Engineering a minibinder against a DUF5017 domain-containing protein

The surface to be covered on the target, a DUF5017 domain-containing protein from Sphingobacteriaceae, is made of β-strands and neighbouring loops, and it presents a mixture of aromatic, aliphatic, polar and charged side chains. The binder is a miniprotein of 67 residues. All structures and outcomes described here are computed predictions about the interface, not measurements.

Target sequence: MVTMKRYLIIISVALIMASCQDLYEVEAPVFDVRTDQQVYRVGDMIRFQIEGDPDMINFYSGTMGNDYAYHDQERVYDLTPTLSFRSAKYAGNNEDCAELLYTTEFNGNYDYENVKVTNWINISDRFNIPPIVGTSATFSASGTVDVSDLFEDGKPVYFAWYCKTNEASQRTQFQVSDFNITGVSTVDPEISGVLYSQAQLGFDWSLNPEASEDPTLPNINTSRILWTGTFNNLSGPHKEGYAVSAAVTVPEQMNLGFDAHTVIKSIQNVNMTEYFYAFDKAGEYEVAFVAYNVNFKGREEIVRKIKLTIEE

Starting binder sequence: MKAKLLKVNKDKEYYYLLLKVTDPDDGSGEEVEAIGLIPATQPLANSWVPYKTKDGKRRRVVLLEEQ

This is the structural model for those sequences.
Amino acid sequence: MVTMKRYLIIISVALIMASCQDLYEVEAPVFDVRTDQQVYRVGDMIRFQIEGDPDMINFYSGTMGNDYAYHDQERVYDLTPTLSFRSAKYAGNNEDCAELLYTTEFNGNYDYENVKVTNWINISDRFNIPPIVGTSATFSASGTVDVSDLFEDGKPVYFAWYCKTNEASQRTQFQVSDFNITGVSTVDPEISGVLYSQAQLGFDWSLNPEASEDPTLPNINTSRILWTGTFNNLSGPHKEGYAVSAAVTVPEQMNLGFDAHTVIKSIQNVNMTEYFYAFDKAGEYEVAFVAYNVNFKGREEIVRKIKLTIEE
Amino acid sequence: MKAKLLKVNKDKEYYYLLLKVTDPDDGSGEEVEAIGLIPATQPLANSWVPYKTKDGKRRRVVLLEEQ
């Protein structure tokens, strides 16, 4: 198809000159929205009464991600990086089998001998890491810890799980899951986003020779880091390894983009006289309805806003 | 049923389409002009297009590629 605008405009004008002006001119709709009350409770089904018959109606509840104030303004927040995970120790007698470490001095050589001599800083005490429990994994939450201090120098950060099986011991199994770095808004702790999941952090084992030669190897998959080994090490050597992450950097801000609307009427729908919505949290909300008429040249719109108070 | 695409306009959210459609209830095959609207992220070819005719009929049609 050639450039349709030029060719078809000439043909269309010739074919429609008697009555086609309405398809080329559009006016904002006659449109209004009201409610019976301005104060409701959580869970109330709110009836929005609609007057007019616009071609399209978009709805914004005023909740996070659906707020008209952010329809053309990106949500950009300064963030605090936090770290959390779940972990389990079980099936052995090495209570000291795992430590969480970090460094900003890693040179990117993941061979065990280089990893071992890297200047690691132990941060285990900042987290809840459980004692040995049972013979199967019982996971405990680490807590959520502000780790902004680790990134103050602007250098990439590397995390490591240092794990070991002591000589003259029975190996303890240790698992980590959901090791996530989450950005939390400095102005609203309810606004957050995962910066790196455990899978994205790219942990991989660097093992000493003794651990590498164990018939039962530590492993990592998309959902867990696992330190393990042959259970009975009573006459065996010291075994150890580092599950080391890729380089981690944290942005100063997170950008959540524009809030989305809800389409409640499209051009093919019949007239809408009411719309129902319920809030699941108490608060002050600004609800917005964006109504518009369309033609080939674009659209003309009108916005109606209603301030609501939602009580518990 | 198919439609002919006469003109296209676009903003960041929508294609605004001037169409020529045949009324399915009219055995004469007479074509009428209509305004169609689809998201700007959709391809134009072989898309279901909701439309409104100038006399207010509201339907959907598959958009054909025009030569």

Each mutant is made from the best design so far, called the template, and is compared with it. The first template is the starting binder, which cannot be placed on the target with any certainty.

The first mutant combines Y16T in the binder's strand 2, P50L in strand 4 and R58T in a loop. The net result is poorer predicted binding. An aromatic ring, a backbone constraint and a positive charge disappear together, and since neither design has a reliable placement, the loss cannot be traced to any one of them. The template is kept.

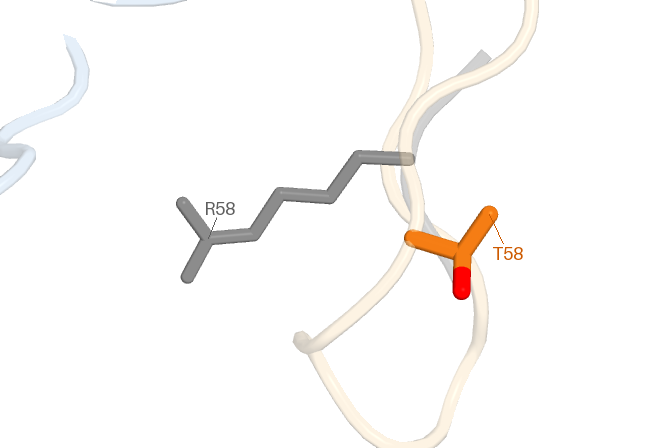
The R58T site with the old binder laid onto the new pose, the old side chain gray and the new one orange; target residues, blue in close-ups, are too distant to appear. The close-ups each come from a single predicted structure, whose polar contacts are dashed; the text follows the consensus of the predictions, so the two can differ.

The mutation E33M, in strand 3, is judged inconsequential for predicted binding. It exchanges a carboxylate for a flexible hydrophobic side chain, but the binder still finds no definite site, and E33 stays.

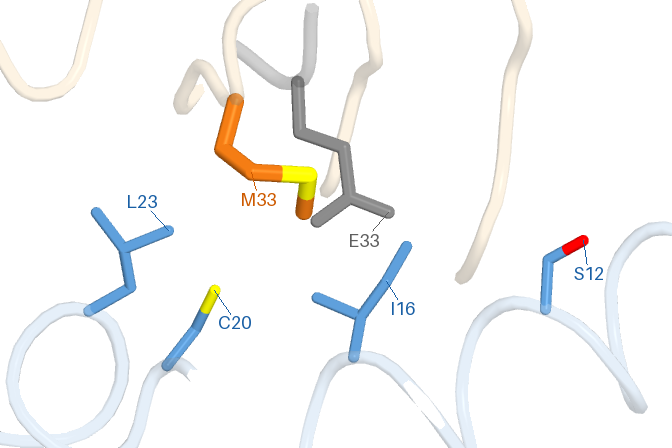
The binder mutation E33M, with target residues S12, I16, C20 and L23.

The binder bearing L6F in strand 1 and E66K in a loop is predicted to perform like the template. Enlarging a hydrophobic residue and reversing a charge near the C-terminus leave the binding mode unresolved. Neither mutation is retained.

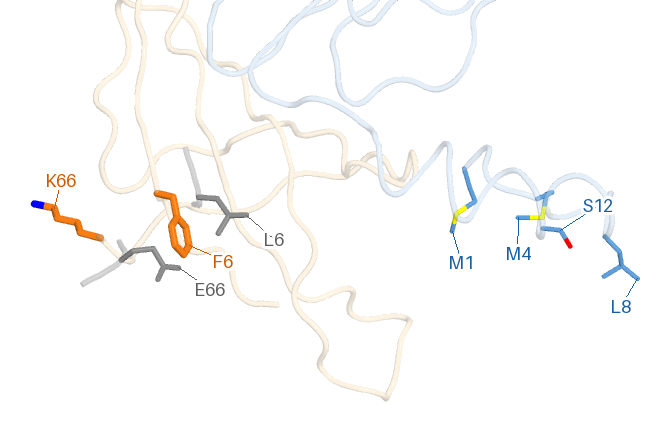
The binder mutations L6F and E66K, with target residues M1, M4, L8 and S12.

The computed effect of L5M on binding is neutral. This is a conservative exchange in strand 1, from a branched to an unbranched hydrophobic side chain, and there are no dependable contacts before or after. The template is unchanged.

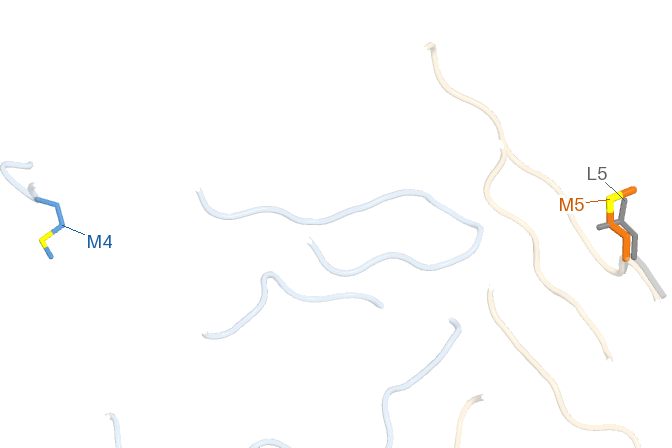
The binder mutation L5M, with target residue M4.

With Y16S in strand 2, the binder is expected to associate with the target less readily than the template does. Both placements are too uncertain to supply an explanation. Still, this single mutation suggests that the tyrosine contributes something a small hydroxyl side chain cannot, and Y16 stays.

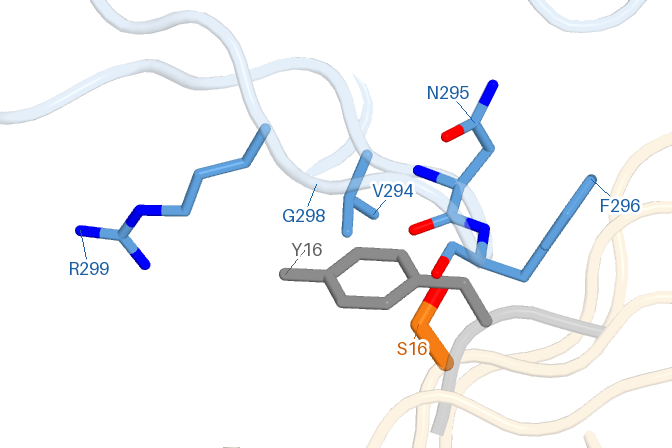
The binder mutation Y16S, with target residues V294, N295, F296, G298 and R299.

Together, L37I in strand 3 and R58M in a loop are predicted to leave the binder holding the target about as tightly as before. One moves a methyl branch and the other removes a charge. No well-defined interface emerges, and both are set aside.

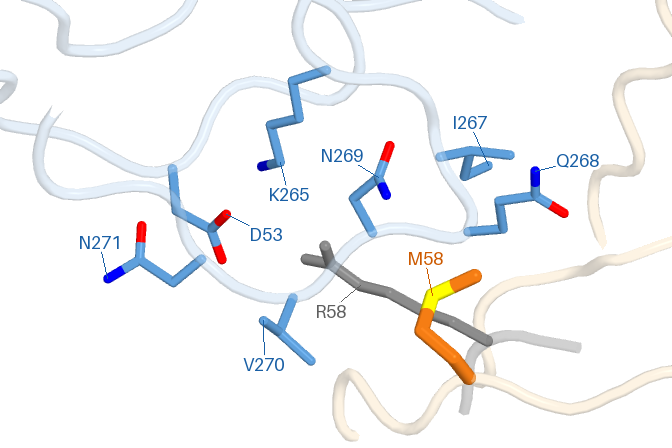
The binder mutation R58M, with target residues including D53, K265, I267 and Q268.

For N9D, in strand 1, the upshot is poorer modelled binding. Aspartate has nearly the shape of asparagine, so the added negative charge may be responsible, although there are no trustworthy contacts to confirm this. The starting binder remains the template.

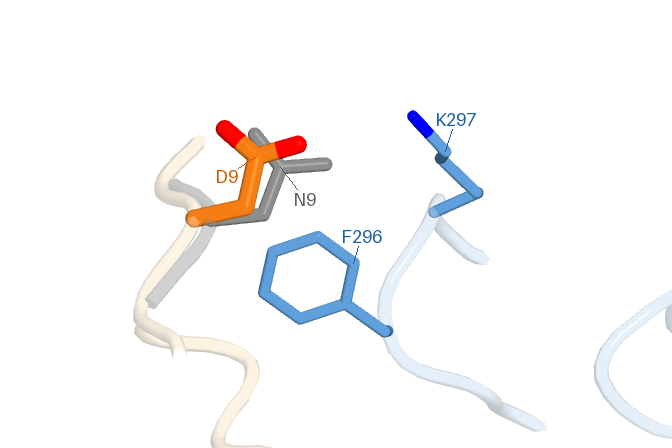
The N9D site with the old binder laid onto the new pose, beside target residues F296 and K297.

The next mutant pairs K7Y in strand 1 with K54P in a loop, and the computed verdict is beneficial. The binder now takes a well-defined position, in which its Y7 lies against target F296 and its P54 against target L23. Two flexible, charged lysines have given way to rings, which plausibly suit these nonpolar partners better. The credit cannot be divided between the mutations, and both pass into the new template.

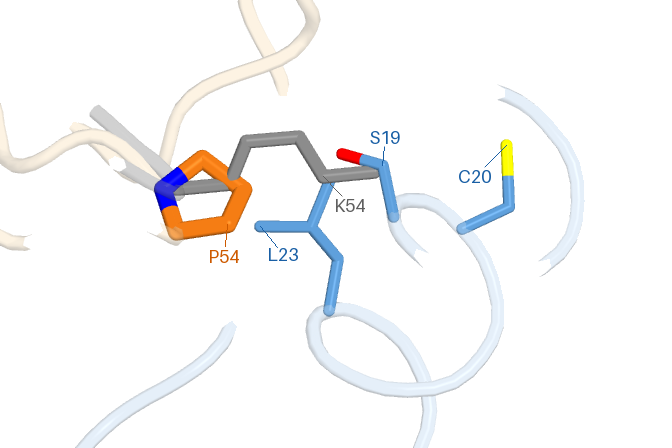
The binder mutation K54P, with target residues S19, C20 and L23.

The binder bearing Y14N, in strand 2, is predicted to outperform the template. Residue 14 forms a hydrogen bond to target Y292 both as tyrosine and as asparagine, so the contacts do not explain the gain. Perhaps the smaller residue makes that bond with less bulk to accommodate. N14 is carried forward.

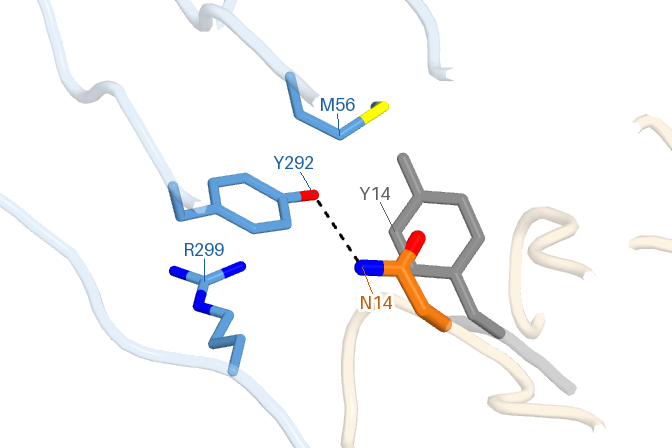
The binder mutation Y14N, with target residues M56, Y292 and R299.

When Y16S is made in this template, its predicted effect on binding is negative. Binder Y16 lies across target V294, F296, G298 and R299, whereas the serine meets only N295, and the binder shifts. Its N9 loses a hydrogen bond to the backbone of target K297, while its I35 and K52 lose contact with target V294 and I267, respectively.

New interactions do form: binder N9 touches target F296, and binder E13 hydrogen-bonds to target N58 and H261. They apparently fail to compensate. The broad ring seems to help seat the binder, which agrees with the earlier losses for mutants carrying serine or threonine here. Y16 is kept.

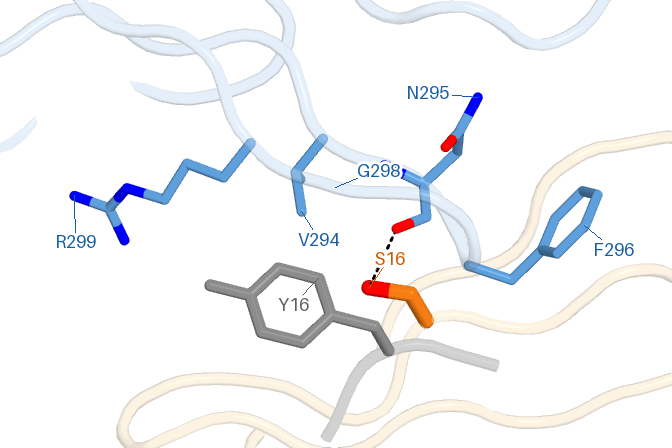
The Y16S site of the binder, among target residues V294, N295, F296, G298 and R299.

With L18N, also in strand 2, the binder is expected to associate far less readily than the template. The leucine rests against target F296, the same ring that binder Y7 touches, and the mutant no longer has a reliable placement. Asparagine is not much smaller than leucine, so the likely problem is polarity: an amide pays to shed water, and a phenyl ring offers it little in return. L18 stays.

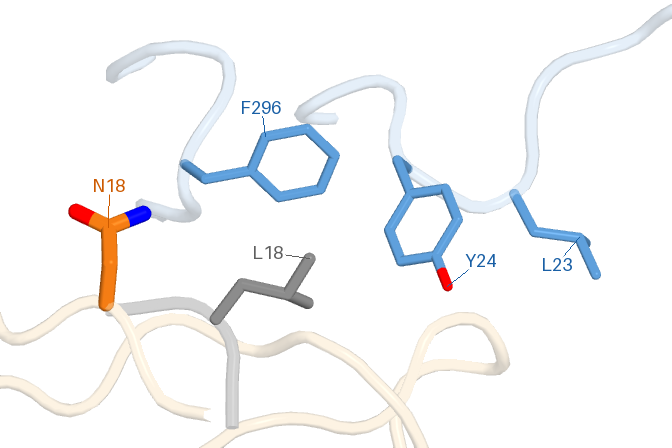
The binder mutation L18N, with target residues L23, Y24 and F296.

The loop mutation E13G is predicted to leave the binder holding the target far less tightly. The glutamate forms a salt bridge with target R299 and lies against target H261; with glycine, the binding mode becomes uncertain. Glycine removes the charge, removes the side chain and loosens the backbone, and any of these could account for the loss. The template is kept.

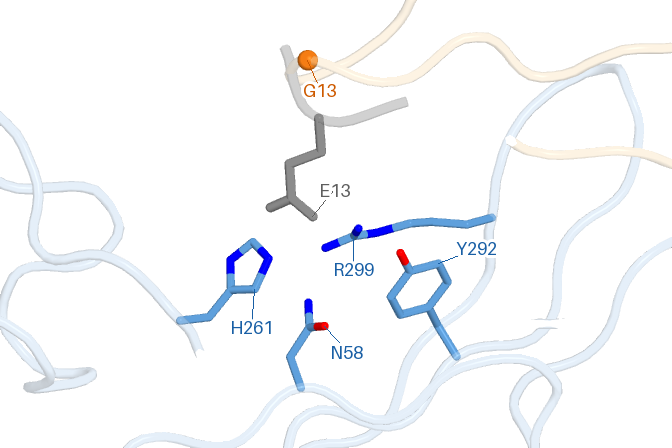
The E13G mutant laid onto the template's pose, with target residues N58, H261, Y292 and R299.

For E13M, the result is much poorer predicted binding, again without a definite placement. Methionine keeps a side chain of comparable length and lacks the backbone freedom of glycine, but it cannot form the salt bridge to target R299. Taken together, the two mutants at this position point to the carboxylate as the important feature. E13 stays.

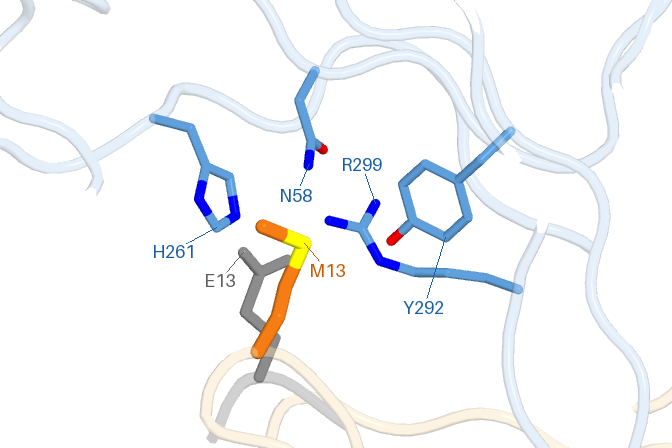
The binder mutation E13M, with target residues N58, H261, Y292 and R299.

The computed verdict on L63K, in strand 5, is beneficial. Neither leucine nor lysine makes a lasting contact with the target here, but two nearby binder arginines trade roles. R58 gives up a salt bridge with target D53 and a hydrogen bond to the backbone of target I267. R59 takes over that hydrogen bond and settles against target Q268, and it also replaces R58 close to the like charge of target K265. The benefit is presumably indirect, and this exchange does not clearly explain it. K63 joins the template.

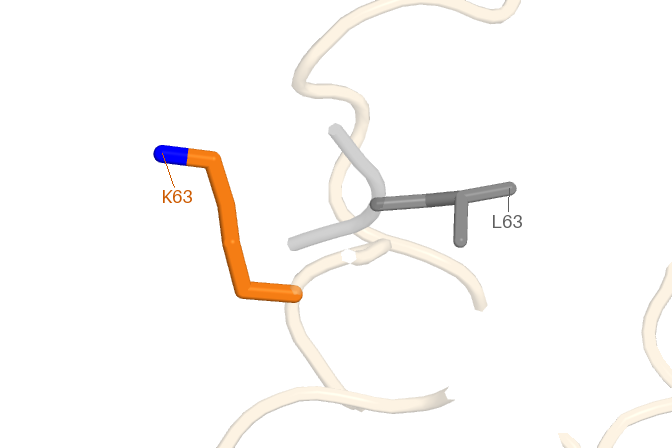
The L63K site with the old binder laid onto the new pose, and no target residue near enough to be drawn.

The binder bearing N9H in strand 1, I35F in strand 3 and Y51V in strand 4 is predicted to outperform the template. At position 9, a hydrogen bond to the backbone of target K297 gives way to packing against that residue. F35 keeps the isoleucine's contacts with target N295 and F296, leaves I267 and V294, and reaches Y24, so that an aromatic side chain now meets two aromatic partners. Y51 only grazes target I267 and Q268, and the valine only grazes I267.

Elsewhere, binder E13 gains contact with target H261, binder E33 hydrogen-bonds to target Y24, and binder K52 hydrogen-bonds to the backbone of target V294, while binder P50 loses contact with target I267. Aromatic packing and the new hydrogen bonds are plausible sources of the gain, but no mutation is tested alone. All three are retained.

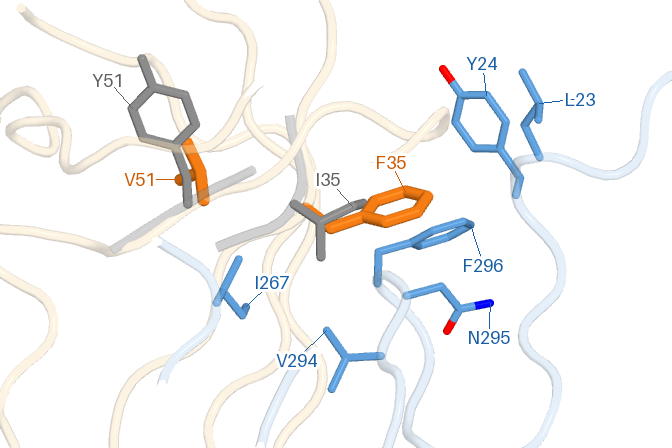
The binder mutations I35F and Y51V, with target residues L23, Y24, I267, V294, N295 and F296.

This mutant is the best design overall. It carries K7Y, N9H, Y14N, I35F, Y51V, K54P and L63K, its interface is modelled with confidence, and its predicted binding is far better than that of the starting binder.

Final binder sequence: MKAKLLYVHKDKENYYLLLKVTDPDDGSGEEVEAFGLIPATQPLANSWVPVKTPDGKRRRVVKLEEQ

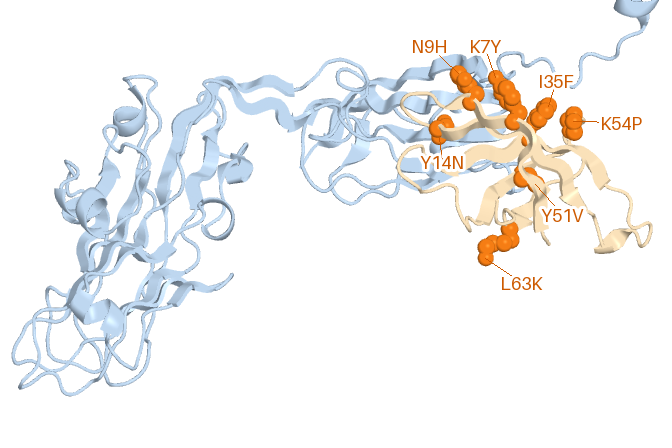
The whole final complex, with the target pale blue, the binder pale orange and the side chains that differ from the start shown as orange spheres.

Against this target, the predictions favor a binder that surrounds target F296 with aromatic and aliphatic side chains, here Y7, Y16, L18 and F35. Among these, the single mutants argue most directly for a broad ring at position 16 and a nonpolar residue at 18. The modelled packing continues with binder L37 against target M56, I267, Y292 and V294, binder P54 against target L23 and Y24, and binder H9 against target K297.

Around this core, the predictions favor matched polar groups, above all a carboxylate at binder position 13 facing target R299, and asparagine over tyrosine at 14 beside target Y292. In the final model, binder K52 and R59 both form salt bridges with target D55 and hydrogen-bond to the target backbone, and binder E33 bonds to target Y24, although these interactions are not tested individually. Lysine is preferred to leucine at binder position 63, outside the contact surface. The changes to avoid are a small polar residue at 16, a polar amide at 18 and the loss of the negative charge at 13.